User: The target is an ASCH domain-containing protein from the TACK group.

Target sequence: MGKRRSKITFSLFEPIKYLIENEEVYTIRPQRSKVIDENGVYIYYKGMRIGKGKKERVGSVARLGKWKVIKKDKTVVDLDEFVDKSGFKTVKDWIKAVITVNKRMPAFLQLYRVVVEELDYEKDELLKALIGLEKEGGSENDRKM

Starting minibinder: SEEELIEIAQTASPEEFEEFMALLDRGFEENGDNLSSGQVAEIYFKALEELLRRHKARNGLAQ

Backbone model:
Amino acid sequence: MGKRRSKITFSLFEPIKYLIENEEVYTIRPQRSKVIDENGVYIYYKGMRIGKGKKERVGSVARLGKWKVIKKDKTVVDLDEFVDKSGFKTVKDWIKAVITVNKRMPAFLQLYRVVVEELDYEKDELLKALIGLEKEGGSENDRKM
Amino acid sequence: SEEELIEIAQTASPEEFEEFMALLDRGFEENGDNLSSGQVAEIYFKALEELLRRHKARNGLAQ
Repeated sequence: MGKRRSKITFSLFEPIKYLIENEEVYTIRPQRSKVIDENGVYIYYKGMRIGKGKKERVGSVARLGKWKVIKKDKTVVDLDEFVDKSGFKTVKDWIKAVITVNKRMPAFLQLYRVVVEELDYEKDELLKALIGLEKEGGSENDRKM
Repeated sequence: SEEELIEIAQTASPEEFEEFMALLDRGFEENGDNLSSGQVAEIYFKALEELLRRHKARNGLAQ
């Protein structure tokens, strides 16, 4: 019996653009009850499926706004190590995006690495479609990262 | 206390969340550009502490 793929949804253009262009992205998400590091995922942007990938847990993000990553081996690193692969220009922008999308001050967060295995469309066509969605719609603040 | 900060972070009303965002944005504006992750985290934490202080004041600490 084959593995069932879970879903990961992006609601912000910056990280999904980075993912499509570079086939990887680091993303901060609320803690889930079960974390499966090598589970396959279907990748969505605002309800549109864009492809298949993997979601790997890198570590926990230290609570109460400390925003340090505690890796599985207990090494503690700053978000600066990952921000260049997050789709955001600065840690400030990244953190504000996480808070805004969740509409609350998150206490329990995880850092994931998402890797593309297969896109459903050519990159240029996909980016063109996503850019069109951004121009037509206002911000959809209720979407998950 | 840490428990209180966790509680307000998890249970803040929409109004308290907007108040927090205003505090956070002010902290960023006051500290300028090119902030390190540590500086960002400190500004975030100070905003959360201030929100808690205001929350306690509004809910009438036994005076």

Advisor: The structures and binding effects here are computed, so they are presumably reasonable guesses rather than measurements.

User: Binder E2 rests on target L64, F28 lies against target K92, and L48 grazes target L64 and M105. Is E2->K + F28->H + L48->V likely to make the binder stickier?

Advisor: No, likely far less sticky, with no reliable pose. Histidine and valine offer less hydrophobic surface, which may matter. The starting design remains the incumbent, the best so far and the base for each mutant until replaced.

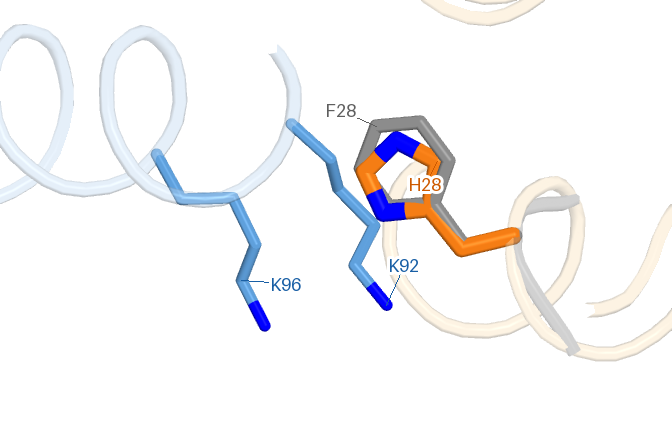
F28->H is overlaid near target K92 and K96, with the old side chain gray, the new one orange and target residues blue. Only one of the repeated predictions is pictured each time, with dashes for its possible hydrogen bonds; the discussion ignores those that don't recur across predictions.

User: Binder A9 touches target M105, S37 hydrogen-bonds to target D80 and touches V91, and A62 has no steady contact. Is A9->M + S37->A + A62->K a stronger or weaker binder than the incumbent?

Advisor: A much stronger one, by prediction, and it becomes the incumbent. M9 reaches target A107 as well as M105. A37 packs against target L79 and V91 while its backbone hydrogen-bonds to D80, and K62 stays free. Extra nonpolar packing plausibly helps, though no substitution can be credited alone.

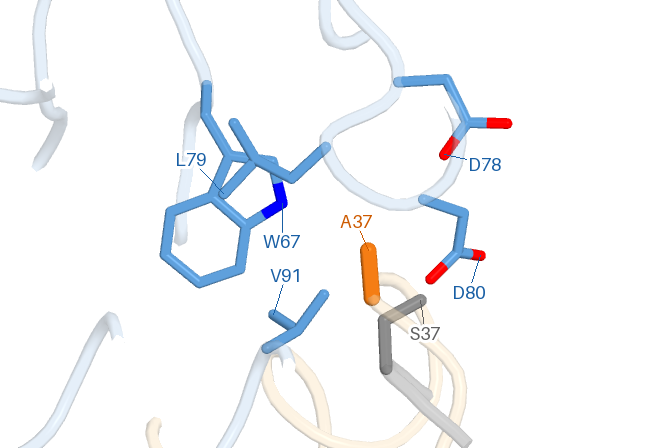
S37->A is shown with target W67, L79, D80 and V91.

User: Binder E2 and F45 now touch target I70, and F17 nestles against target I99, K103, R104 and M105. Does E2->W + F17->D + F45->P change the binder's hold?

Advisor: Yes, it is predicted to lose much of its hold, and its placement becomes uncertain. Aspartate puts charge on a largely greasy surface, and proline probably disrupts the binder's third helix.

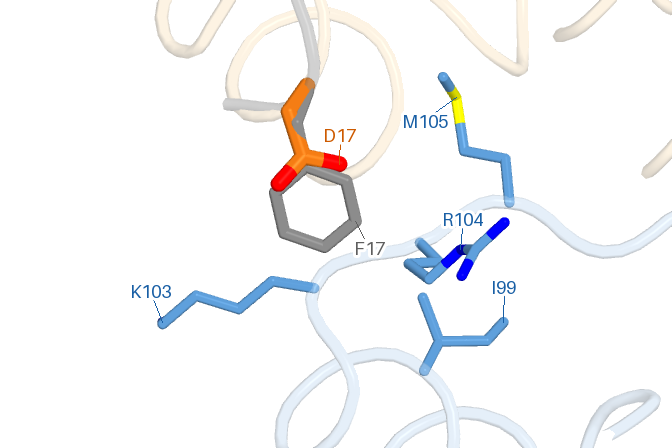
F17->D is overlaid near target I99, K103, R104 and M105.

User: Binder F28 lies along target K92 and K96, and F45 touches target I70. How would binding shift with F28->L + F45->L?

Advisor: It would probably strengthen, making this the incumbent. L28 keeps both lysines, while L45 meets target V69. Binder A37 gains a backbone hydrogen bond to target W67, although it and V40 leave target V91. The smaller leucines may let the helices seat better.

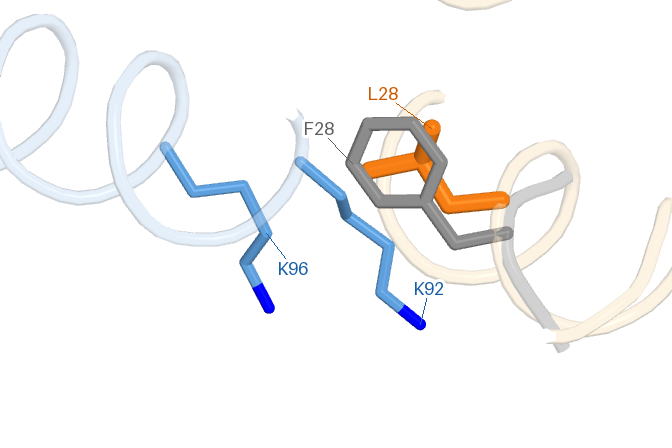
F28->L is shown with target K92 and K96.

User: Binder F17 covers the target's I99 and M105 patch, V40 meets target K92 and I95, and L45 meets target V69. Is F17->I + V40->L + L45->I likely to be stickier?

Advisor: No, likely much less sticky, and no dependable pose emerges. All three positions stay hydrophobic, so shape probably matters: isoleucine, for instance, lacks phenylalanine's broad, flat face.

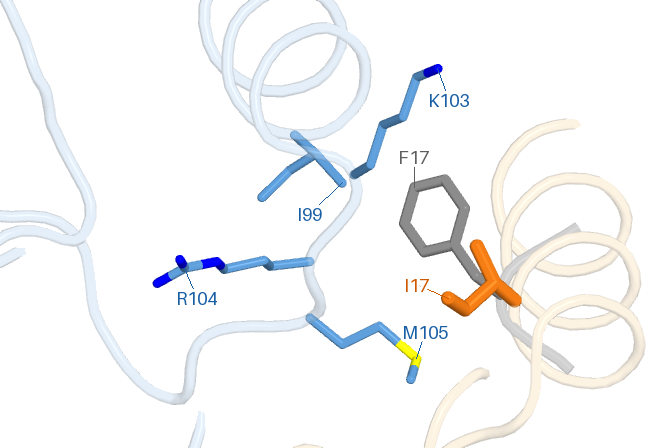
F17->I is overlaid near target I99, K103, R104 and M105.

User: Besides binder F17 on that patch, F20 touches target M105, and A37 sits against target W67, L79 and D80. Which describes F17->I + F20->W + A37->R, stronger or weaker?

Advisor: Far weaker in the prediction, which cannot settle on a pose. Arginine might seem to suit target D80, but there is probably little room where the binder's backbone comes so close. The other substitutions could also contribute.

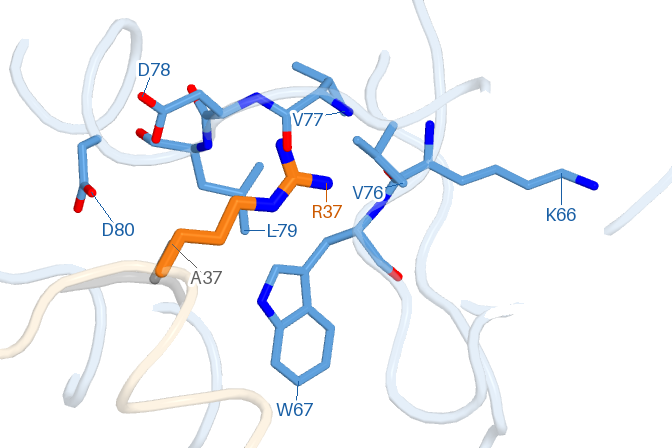
A37->R is overlaid near target W67, D78, L79 and D80.

User: Binder S36 skims target D80, A37 packs against target L79, and A41 against target W67. With S36->N + A37->L + A41->V, does the binder hold on differently?

Advisor: Yes, its predicted hold is much poorer. N36 skims target D80 and V91, L37 touches W67 and L79 without alanine's backbone hydrogen bonds, and V41 moves to target V69. Binder Y44 also loses target W67. Bulkier side chains seem to prop the helix away.

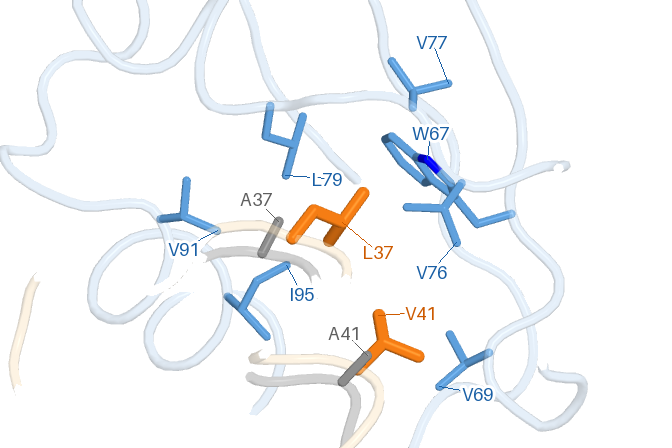
A37->L + A41->V is shown with target W67, V69, L79 and V91.

User: Binder Q10, L24 and H55 have no steady target contact. How would Q10->E + L24->F + H55->R shift binding?

Advisor: It would probably not shift. The replacements also stay clear of the target, which may explain it. The incumbent stays.

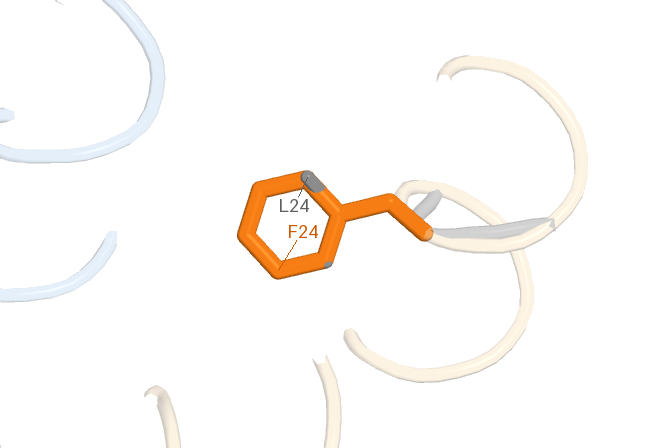
L24->F is shown with no target residue close enough to draw.

User: Binder L45 touches target V69, while E29 and K56 have no lasting contact. Is E29->S + L45->P + K56->E likely to add stickiness?

Advisor: No, it likely takes a great deal away. None of the new residues steadily touches the target, and binder A37 loses target W67 and L79. Proline lacks the amide hydrogen a helix needs, so distortion could spread from position 45 to 37.

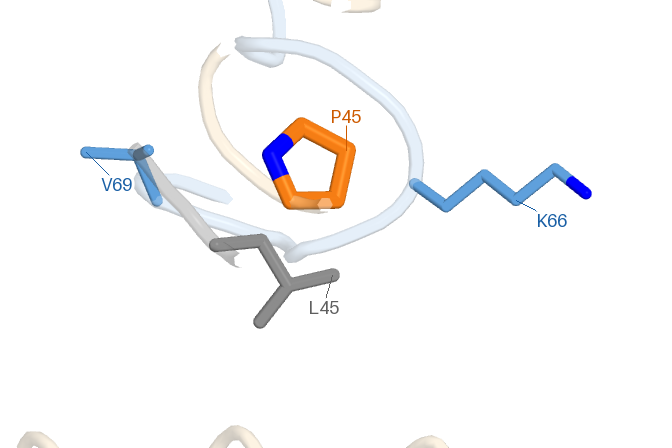
L45->P is shown with target K66 and V69.

User: Binder F17 sits on the target's I99 and M105 patch, L35 brushes target V91 and K92, and L45 meets target V69. Is F17->W + L35->Q + L45->Q stronger or weaker?

Advisor: Much weaker, as modelled, with no trustworthy pose. Tryptophan may be too large for the patch, and the glutamines give up hydrophobic surface.

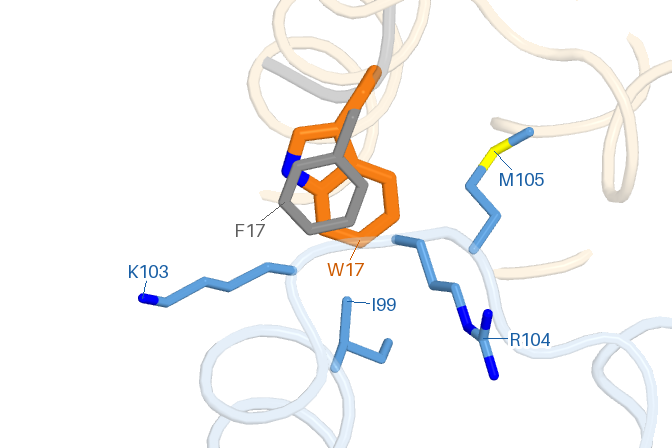
F17->W is shown with target I99, K103, R104 and M105.

User: Binder D25 forms a salt bridge with target K96, L35 brushes target V91 and K92, and V40 meets target K92 and I95. Does D25->S + L35->E + V40->Y alter the hold?

Advisor: Yes, the hold is expected to fall sharply, and the pose is unresolved. Serine cannot supply the charge pair, and tyrosine probably overfills valine's space.

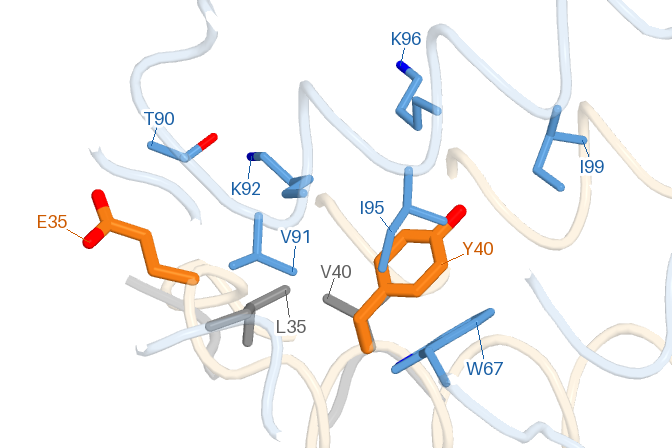
V40->Y + L35->E is overlaid near target V91, K92, I95 and K96.

User: Binder D33 grazes target K92, while H55 and L61 make no steady contact. What would D33->A + H55->R + L61->A do to binding?

Advisor: It would probably strengthen it, so this mutant becomes the incumbent. None of the new residues steadily touches the target. Binder I6 takes over target I70 from E2, L5 and M9, but the contacts do not really explain the gain. H55->R also appeared in the neutral mutant.

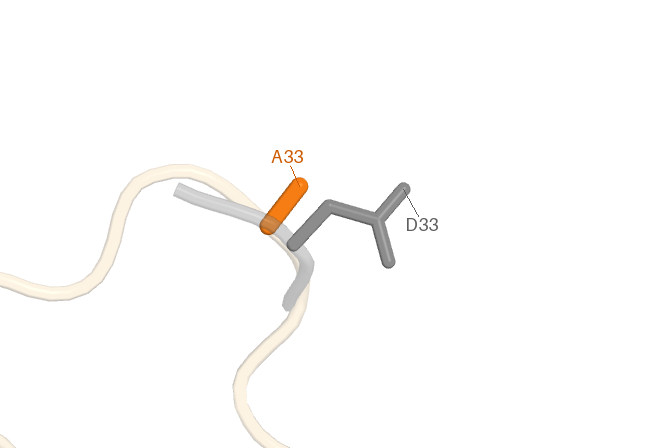
D33->A is shown with no target residue close enough to draw.

User: Binder I8 lightly touches target M105, and F20 packs against it. Is I8->K + F20->W likely to be stickier?

Advisor: No, likely far less sticky, without a convincing pose. Both mutants carrying W20 fare badly, which suggests crowding, though lysine could also disturb the binder's hydrophobic packing.

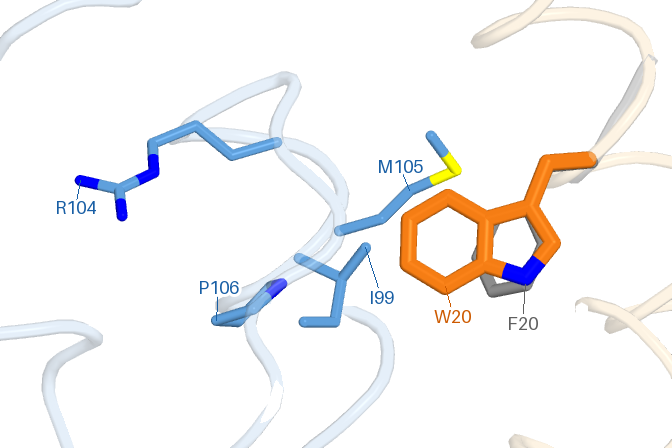
F20->W is overlaid near target I99, R104, M105 and P106.

User: Binder D25 pairs with target K96, L35 brushes target D80 and K92, and S36 skims D80. Is D25->Q + L35->E + S36->V the stronger or the weaker binder?

Advisor: Much the weaker, by prediction. Q25 hydrogen-bonds to target K96 without the salt bridge, E35 touches target T90, and V36 still skims D80. The binder's first helix moves from target I70 to L64, and A37 loses target W67 and L79. The lost charge pair and an altered binder loop may both contribute.

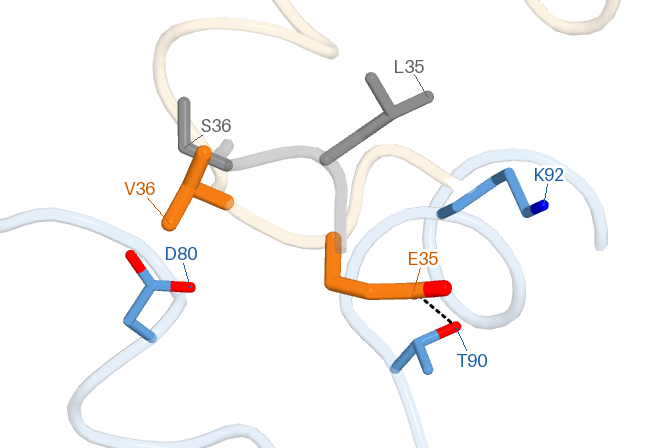
L35->E + S36->V is shown with target D80, T90 and K92.

User: Binder L35 brushes target D80 and K92, A37 sits against target W67, L79 and D80, and L48 touches target M105. Does L35->Y + A37->N + L48->W hold on differently?

Advisor: Yes, it is predicted to hold far less well, with no clear placement. All three side chains grow, so crowding is plausible, especially at position 37.

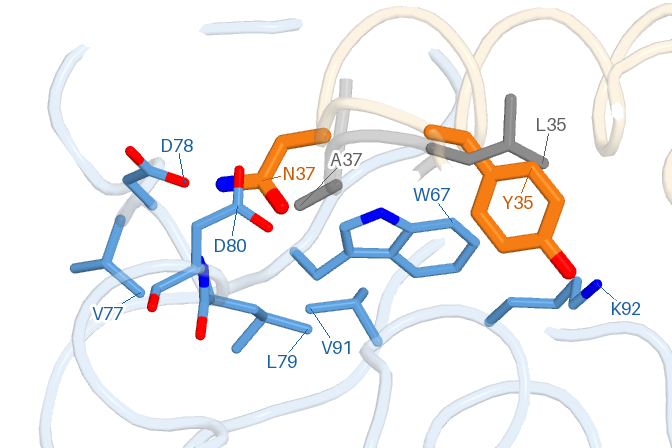
A37->N + L35->Y is overlaid near target W67, L79, D80 and K92.

User: Binder E2 grazes target I70 and K71, M9 rests on target M105 and A107, and M21 grazes target K96, I99 and T100. How would binding shift with E2->Y + M9->W + M21->E?

Advisor: It would likely weaken greatly, and the pose is uncertain. A rigid tryptophan may not fit where flexible methionine does, and glutamate brings charge near target I99.

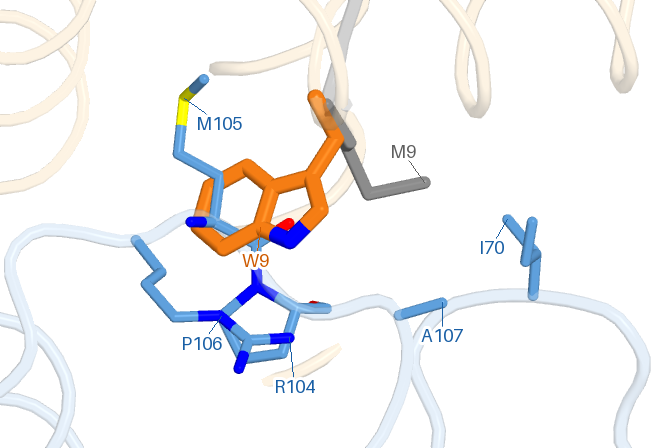
M9->W is overlaid near target I70, M105, P106 and A107.

User: Binder A37 and A41 both meet target W67. Binder Y44 packs against target W67, V69, I99 and M105 and hydrogen-bonds to P106's backbone. Is A37->I + A41->L + Y44->H likely to be stickier?

Advisor: No, likely much less sticky, with no credible pose. Enlarging both alanines probably obstructs close approach, and histidine lacks tyrosine's reach.

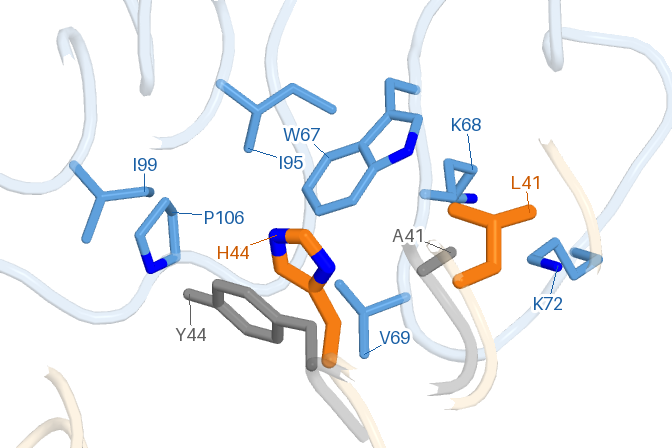
Y44->H + A41->L is overlaid near target W67, V69, I99 and P106.

User: Binder I6 touches target I70, I8 grazes target M105, and L48 packs against it. Is I6->L + I8->G + L48->S stronger or weaker?

Advisor: Far weaker, as computed. The pose shifts, L6 lands on target R63, and G8 and S48 have no steady contact. Binder M9 and F17 also lose target M105. Stripping side chains from around that methionine probably undoes the hydrophobic cluster.

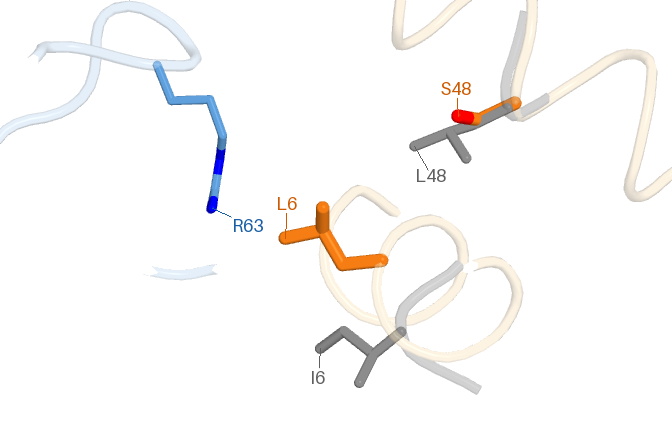
I6->L + L48->S is shown on superimposed binders with target R63.

User: Which design is best overall, and what does this target want?

Advisor: The best carries A9->M + F28->L + D33->A + S37->A + F45->L + H55->R + L61->A + A62->K. It is predicted to bind far better than the start, with a confidently modelled interface.

Final sequence: SEEELIEIMQTASPEEFEEFMALLDRGLEENGANLSAGQVAEIYLKALEELLRRRKARNGAKQ

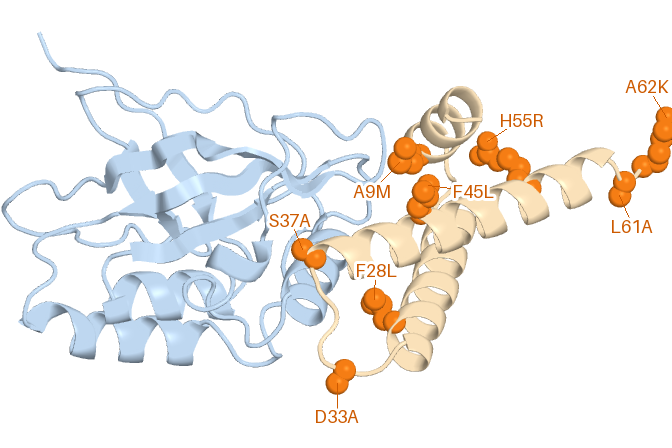
The final complex shows the target in pale blue, the binder in pale orange, and side chains that differ from the start as orange spheres.

The predictions favor a hydrophobic cluster around target M105, formed by binder M9, F17, F20, Y44, L48 and L51. Phenylalanine suits positions 17 and 20, and tyrosine at 44 spans target W67 to M105 while hydrogen-bonding to P106's backbone.

They also favor alanines at binder 37 and 41, which let the helix approach target W67, L79 and D80. Modest aliphatic side chains complete the surface: binder I6 on target I70, L45 on V69, V40 on K92 and I95, and L28 on K92. Binder D25 supplies the negative charge for target K96.

The predictions disfavor bulk at binder 37, 40 and 41, tryptophan or polar residues in the M105 cluster, replacing L35, and proline at 45. Because the substitutions came in groups, these single-position preferences remain inferences.